# Mutating a nanobody against a Ramlibacter TNase-like protein

The starting design is a nanobody (VHH) that finds no reliable resting place on its target, a TNase-like domain-containing protein from Ramlibacter. Every structure here is a prediction, and all binding outcomes are inferred from those structures, with nothing measured.

Target sequence, possibly one domain of the protein: MRLLVATLLVLLPHAAPAQPRSYPAVVLHVSDGDTVWVRPARGGPRVQVRLLGVDAPEICQRFGEQSRDALSRFVLRRTVIVEEHGRDDYDRVLAKMRRQGQDVGGWLVGNGLAWSPTFRRQPGPYDALQTQAREARRGLWAAAHPLEPRTFRRLRGSCTPPAATQGPS

Starting nanobody: QVQLVESGGGLVQAGGSLRLSCAASGSITDFHSMGWYRQAPGKQRELVAAILVTGLIEYADSVKGRFTLSRDNAKNTVYLQMNSLKPEDTAVYYCNVFLGGDYWGQGTQVTVSS

Computed backbone of the complex, before any changes:
């Protein structure tokens, strides 16, 4: 008499990843083409936000002031949705940002105002938009040989840092 | 859901003028770029003139001083005034709007005879 023991495979539910924190905020200041200061609508201190997945020209680099000014016209003193994804080594909030439902990082890259940098040899999140902007020679892509900001930083260092690191009053 | 209607192309003698227009309709938000590109047979599409989201106007070097881009915001229309046309300006001219993605017109032929 053989006893068949059926092994019941219990499928445990996988815990969903924690959702990134999202909140409305007002843009108080645009430091450069990928860094802003916001005031959360919920209250609390001002927050310095580094836009995730983009790399804008440095403020002293070719097209740097144009990128900053364009971002300022797009978001300054407007309500945006900030989706936090952590902090960097400079204690800036790494975030995606939306204005009236539009992804600000995608808007920057698609208009040729910032790069979608690779990470560990993988395409950045806005690679398709960067390709379109390059083929259209839009914005910074109008130059024959635009210099990547991380290459610029390696060769030339940073621009004038004190004003770029201070929050608005 | 943006639609572009181009007009104003045609055949013209060297030294003549044409005015292209591109009317955009549909879901047009603020802060978009608009412009004109051209493609001659066997060549890559190239920028002619565009209004950036900054409000600055960029011209290709080959057309500076001869072409003028303007915009009528009330009509969502850009105009390209092309003066002192040369045979080298012969191409299909495409209107472009960037609004979260690229929208291209069907193109309008400009032919400049010598």
């Amino acid at each position: 008499m053989r006893l068949l023991v059926a092994t019941l495979l219990v499928l445990l539910p996988h815990a969903a990843p924690a959702q990134p924190r999202s909140y409305p905020a007002v843009v108080l200041h645009v430091s450069d083409g990928d860094t802003v200061w916001v005031r959360p609508a919920r209250g609390g201190p001002r927050v310095q936000v580094r836009l995730l997945g983009v790399d804008a020209p440095e403020i002293c680099q070719r097209f740097g002031e144009q990128s900053r000014d364009a971002l300022s016209r797009f978001v300054l003193r407007r309500t945006v949705i900030v989706e936090e994804h952590g902090r960097d080594d400079y204690d800036r909030v790494l975030a995606k940002m939306r204005r009236q439902g539009q992804d600000v990082g995608g808007w920057l890259v698609g208009n040729g105002l910032a790069w979608s940098p690779t990470f560990r040899r993988q395409p950045g999140p806005y690679d398709a938009l960067q390709t379109q902007a390059r083929e259209a020679r839009r914005g910074l892509w109008a130059a024959a040989h635009p210099l990547e900001p991380r290459t610029f930083r390696r060769l030339r260092g940073s621009c004038t840092p004190p004003a770029a690191t201070q929050g608005p009053s | 859901q943006v639609q572009l209607v181009e007009s104003g192309g045609g055949l013209v003698q060297a030294g003549g003028s044409l005015r292209l227009s591109c009317a955009a309709s549909g879901s047009i938000t603020d802060f978009h770029s608009m412009g004109w590109y051209r493609q001659a047979p066997g060549k890559q599409r190239e920028l002619v003139a565009a209004i950036l989201v900054t409000g600055l106007i960029e011209y290709a070097d080959s057309v500076k001083g001869r072409f003028t881009l303007s915009r009528d915001n009330a009509k969502n229309t850009v105009y390209l005034q092309m003066n002192s046309l040369k045979p080298e300006d012969t191409a299909v001219y495409y209107c472009n709007v960037f609004l979260g993605g690229d929208y291209w017109g069907q193109g309008t032929q400009v032919t400049v005879s010598s």

Residues are numbered sequentially along each chain, without an antibody numbering scheme. Each mutant is made from, and compared with, the best design so far, called the incumbent.

## L52->H

What happens when histidine replaces leucine in the binder's CDR2? Computed binding goes down. The side chain becomes more polar, but neither design docks convincingly, so no contact explains the loss. The starting design remains the incumbent.

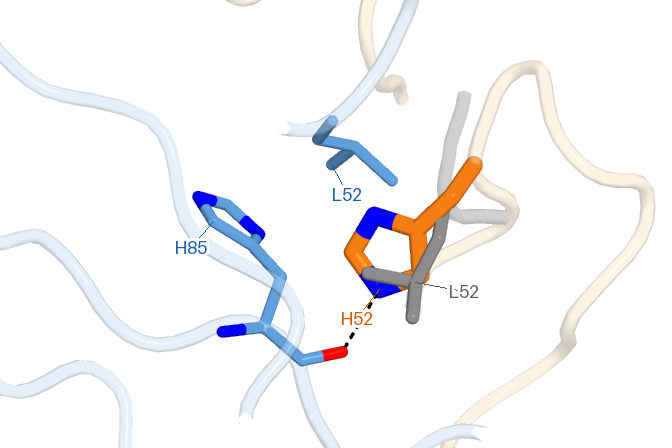
L52->H near target L52 and H85, with the old binder laid onto the new pose, the old side chain gray, the new one orange and target residues blue. The close-ups each come from a single predicted structure, whose polar contacts are dashed; the text follows the consensus of the predictions, so the two can differ.

## F31->W/F98->E

How does a larger ring in CDR1 fare alongside an acid in CDR3? The pair is predicted to be deleterious and is dropped. Placement remains uncertain, and the effects of added bulk and added charge cannot be separated.

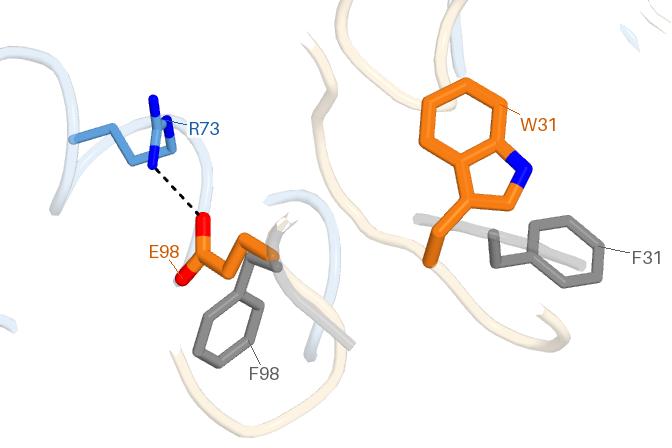
F31->W/F98->E with target R73, the old binder laid onto the new pose.

## F98->I

What if that CDR3 phenylalanine becomes isoleucine? This mutant scores below the incumbent and is set aside. The position stays hydrophobic while losing its ring, but there is no dependable interface from which to read a cause.

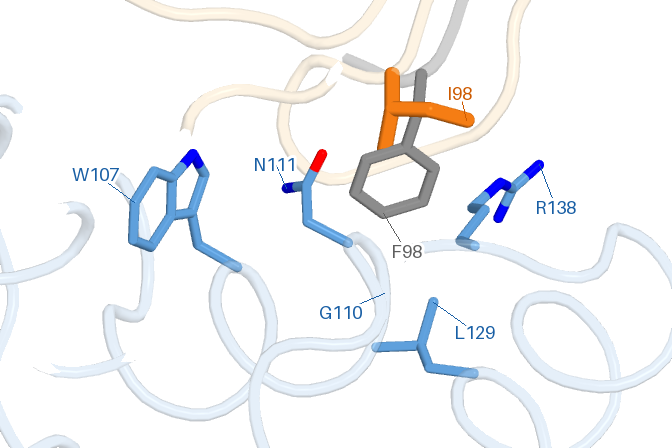
F98->I with target W107, G110, N111, L129 and R138.

## T54->D

What does aspartate do in place of threonine in CDR2? The mutation is predicted to be damaging and is not kept. It adds a negative charge to a binder that still has no settled position, so the reason is unknown.

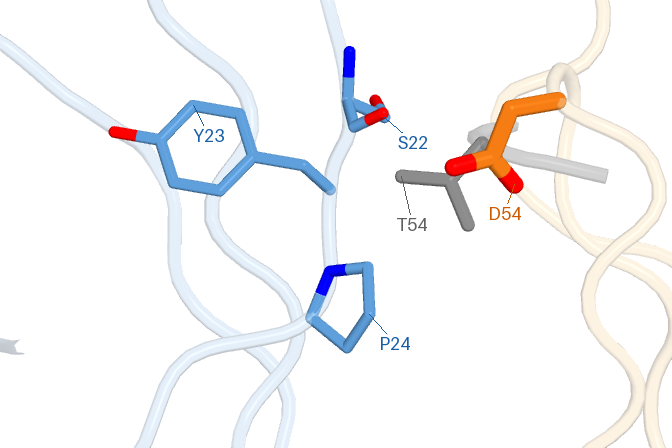
T54->D with target S22, Y23 and P24, the old binder laid onto the new pose.

## S33->W

How does the binder respond to tryptophan at this CDR1 serine? Computed binding falls, and the starting design stays. Docking is unresolved with either the small hydroxyl or the large ring, leaving no contacts to compare.

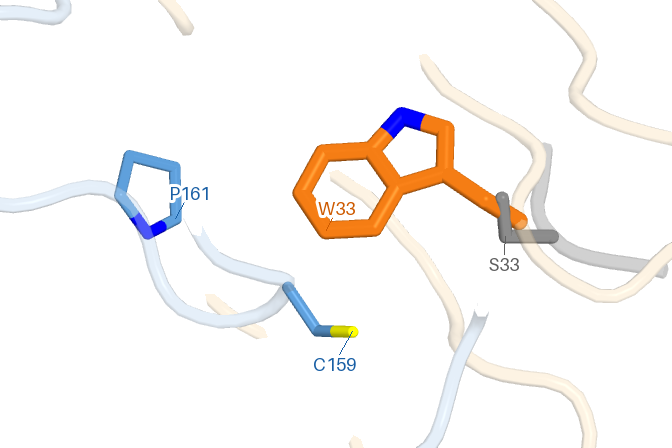
S33->W with target C159 and P161, the old binder laid onto the new pose.

## F31->L

What comes of swapping the CDR1 phenylalanine for leucine? Computed binding goes up sharply, and this mutant becomes the incumbent.

The previously unplaced binder now takes a defined position. Its L31 lies against the target's helical residues R73 and F74, while its backbone forms a hydrogen bond with target W107. Leucine can nestle against both an aromatic ring and the hydrocarbon stem of an arginine. It may fit here where the larger, rigid phenylalanine does not.

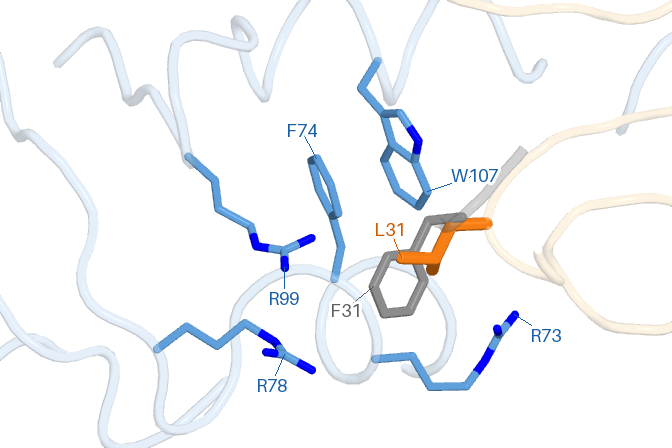
F31->L with target R73, F74, R78, R99 and W107.

## D102->Y

What follows when a CDR3 aspartate becomes tyrosine? The mutation is predicted to be neutral, so the incumbent keeps its place.

Binder D102 forms a salt bridge with target R138. Tyrosine gives that up, instead hydrogen bonding to the backbone of target G110 and resting against G110, Q132, A133 and A136. Binder S33 and Y37 pick up hydrogen bonds to R138. Meanwhile, binder V53, T54 and F98 lose their packing against target N111, Q66 and R138, respectively. The gains and losses appear to cancel.

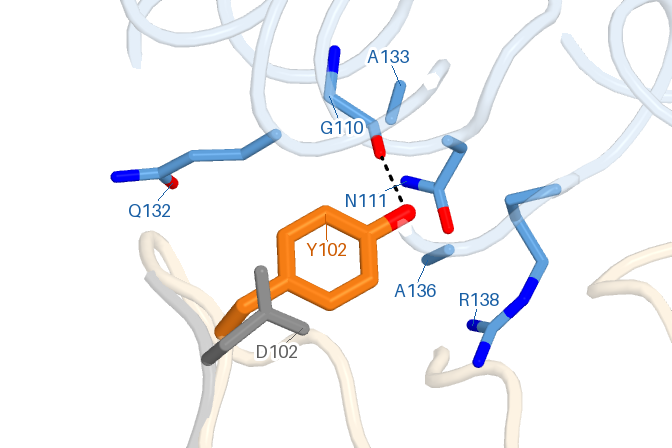
D102->Y with target G110, Q132, A133, A136 and R138.

## L31->I

How does isoleucine compare with leucine at this CDR1 position? It scores far below the incumbent and is discarded. Leucine packs against target R73 and F74 and makes a backbone hydrogen bond to W107, whereas the isoleucine mutant has no reliable placement. The side chains are isomers, but isoleucine branches closer to the backbone. Shape therefore seems to matter here as well as hydrophobicity.

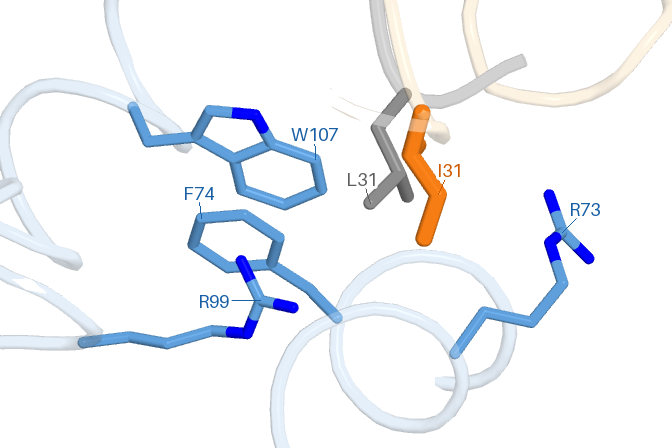
L31->I with target R73, F74, R99 and W107.

## F98->Y

What is the effect of adding a hydroxyl to this CDR3 ring? It is predicted to be deleterious, and phenylalanine stays. Binder F98 sits against target G110, N111, L129 and R138. Tyrosine keeps these contacts except the one with L129, suggesting that a longer, polar-tipped ring is a poorer match for that hydrophobic neighbor.

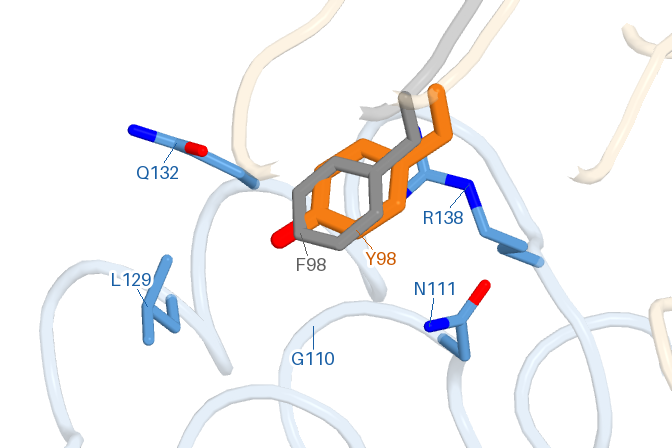
F98->Y with target G110, N111, L129, Q132 and R138.

## L52->F/E58->Q

What do an aromatic ring and a neutral amide do together in CDR2? The pair is predicted to be advantageous, and both mutations enter the incumbent.

Binder L52 touches R138 and G139 in a target loop, while F52 lies against R137 and R138. A flat ring can pack well along arginine side chains. Binder Q58 keeps the glutamate's contact with target A142 but sheds its charge, and binder N96 gains a hydrogen bond to R138. Since the mutations arrive together, neither can take the credit alone.

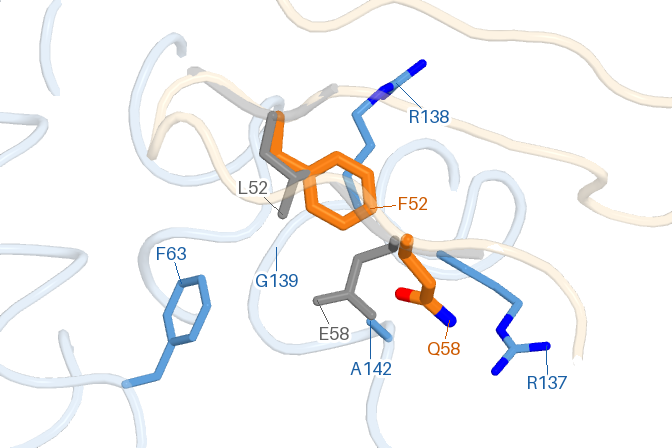
L52->F/E58->Q with target F63, R137, R138, G139 and A142.

## F98->W

How does tryptophan fare at this CDR3 position? Computed binding goes down, and the incumbent is unchanged. The larger ring keeps phenylalanine's contacts with target G110, N111 and R138 and reaches W107, but loses L129. Tyrosine also loses that contact, which suggests that phenylalanine's fit beside L129 is worth more than extra surface.

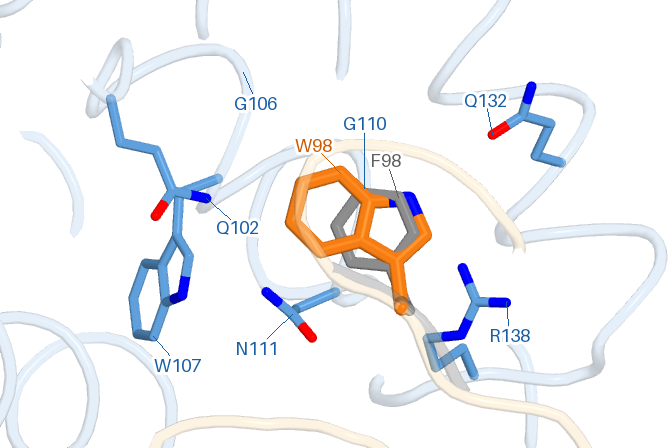
F98->W with target G106, W107, G110, N111 and R138.

## S33->Y

What if the CDR1 serine becomes tyrosine? The mutation is predicted to be severely damaging and is rejected. Binder S33 hydrogen bonds to N111 on a target helix, while with tyrosine the binder's whole position becomes uncertain. Both residues carry a hydroxyl, but tyrosine holds it much farther out, on a ring that may be hard to accommodate in this arrangement.

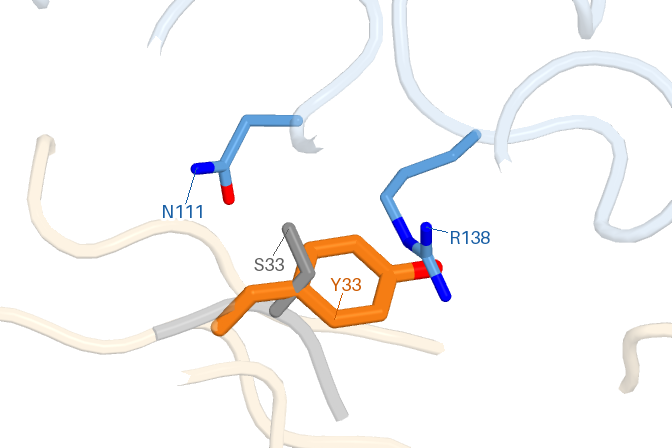
S33->Y with target N111 and R138.

## S33->Y/G100->P

How does the same tyrosine behave with a proline in CDR3? The double mutant scores far below the incumbent, and neither mutation is kept. In the incumbent, binder S33 bonds to target N111, and binder G100 only grazes the target's Q102 and L129. The mutant has no trustworthy placement. Proline restricts the backbone, but tyrosine alone causes a similar loss, so proline's own effect is unclear.

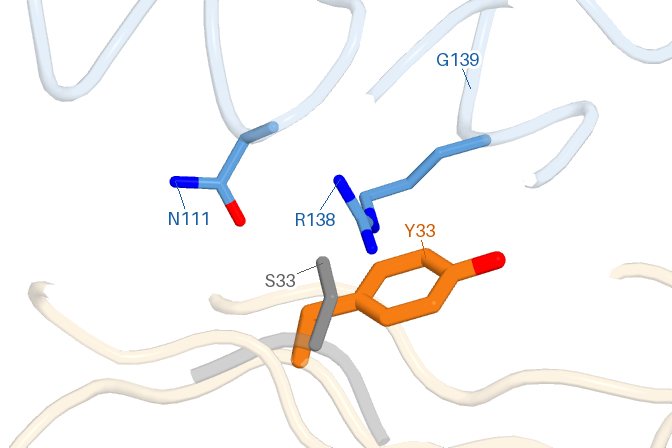
The S33->Y mutation of this pair, with target N111, R138 and G139.

## L31->Y/S33->L

What happens when these CDR1 positions change together? Computed binding drops steeply, so the incumbent stands. Binder L31 had engaged target R73, F74 and W107, and S33 had bonded to N111, but the mutant no longer docks convincingly. Tyrosine restores aromatic bulk at position 31, and leucine removes the hydroxyl at position 33. Either or both could be responsible.

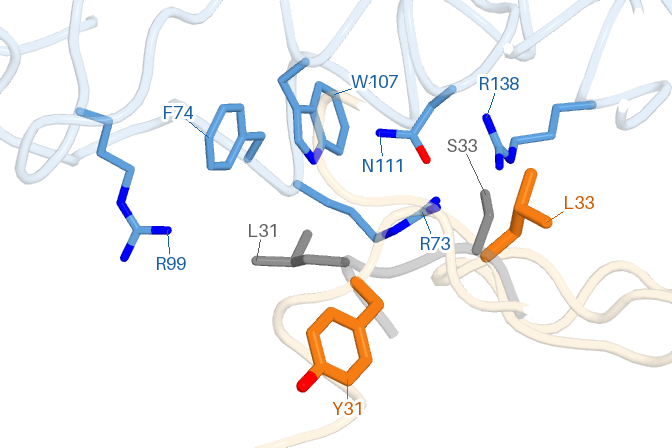
L31->Y/S33->L laid onto the earlier design's pose, with target R73, F74, W107, N111 and R138.

## D102->Q

What does glutamine do in place of the CDR3 aspartate? It is predicted to be beneficial, and this mutant becomes the incumbent.

Binder D102 packs against target Q132 and forms a salt bridge with R138. Glutamine keeps the packing and meets R138 through a hydrogen bond instead. Its longer, neutral side chain may reach the arginine more comfortably or cost less to remove from water. Together with the neutral result for tyrosine, this suggests that the salt bridge is dispensable.

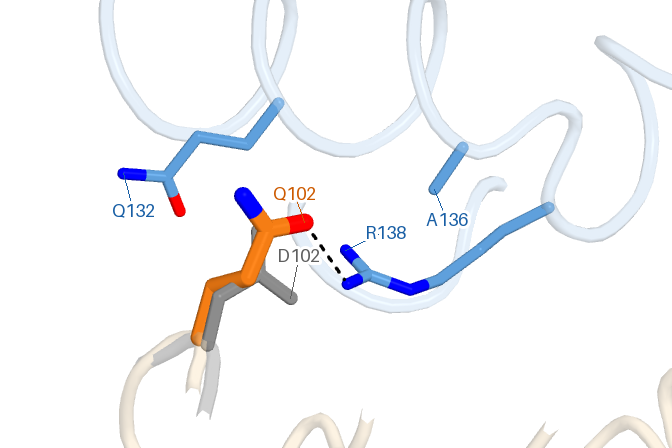
D102->Q with target Q132, A136 and R138.

## F98->W with glutamine at 102

How does tryptophan at binder position 98 fare in this background? It scores far below the incumbent and is dropped. Phenylalanine still rests against target G110, N111, L129 and R138, whereas tryptophan now leaves the binder without a dependable position. The larger ring again seems a poor fit, though the contacts do not explain why the penalty is greater here.

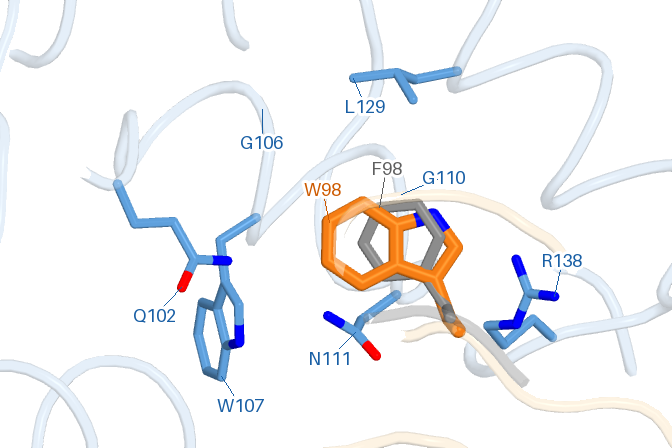
F98->W with target G106, W107, G110, N111, L129 and R138.

## S33->Y/F52->L

What results from pairing tyrosine in CDR1 with a return to leucine in CDR2? Computed binding goes down, and the incumbent is retained.

Binder position 33 trades its hydrogen bond to target N111 for packing against R138. Position 52, which as phenylalanine now covers target R137, R138 and G139, touches F63 and G139 as leucine. Binder T54 gains packing on target A70 and a backbone hydrogen bond to R73. However, binder L31 loses its bond to target W107, and binder L47 and V53 lose touch with target R137 and L113, respectively.

Unlike the earlier Y33 mutants, this one stays docked. The smaller leucine may leave room for tyrosine, although position 102 also differs from those mutants.

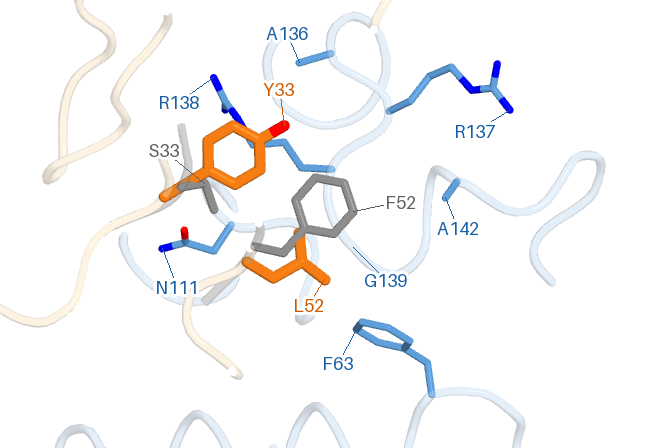
S33->Y/F52->L with target F63, N111, R137, R138 and G139.

## What does this target want from a binder?

The best design overall carries F31->L/L52->F/E58->Q/D102->Q. Its computed binding is far above that of the start, although the predicted interface is only moderately confident.

Final nanobody: QVQLVESGGGLVQAGGSLRLSCAASGSITDLHSMGWYRQAPGKQRELVAAIFVTGLIQYADSVKGRFTLSRDNAKNTVYLQMNSLKPEDTAVYYCNVFLGGQYWGQGTQVTVSS

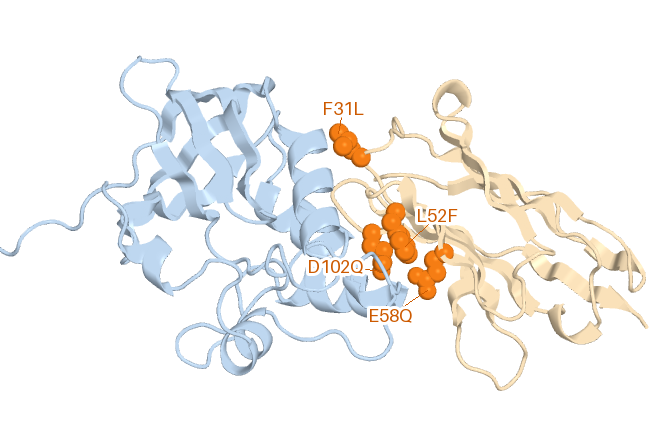
The whole final complex, with the target pale blue, the binder pale orange and side chains that differ from the start as orange spheres.

On the target's helices, the predictions favor leucine at binder position 31, against R73 and F74, with its backbone bonded to W107. They favor a small serine at 33 to bond with N111, and phenylalanine at 98 to span G110, N111, L129 and R138. Binder V53 supports this patch by packing on target W107, N111 and L113 and making a backbone hydrogen bond to R73, while binder T54 rests on target F63 and Q66.

Around the target's R137 to G139 loop, the predictions favor phenylalanine at binder position 52 and glutamine at 58, supported as a pair. They also favor neutral glutamine at 102, which joins binder N96 in hydrogen bonding to target R138. From the framework, binder Y37 packs on target A136 and bonds to its backbone, and binder L47 lies against target R137.

The predictions disfavor isoleucine or an aromatic ring at binder position 31, bulky residues at 33, and tyrosine or tryptophan at 98. Overall, they reward closely fitted hydrophobic side chains and well-placed neutral hydrogen bonds over sheer size.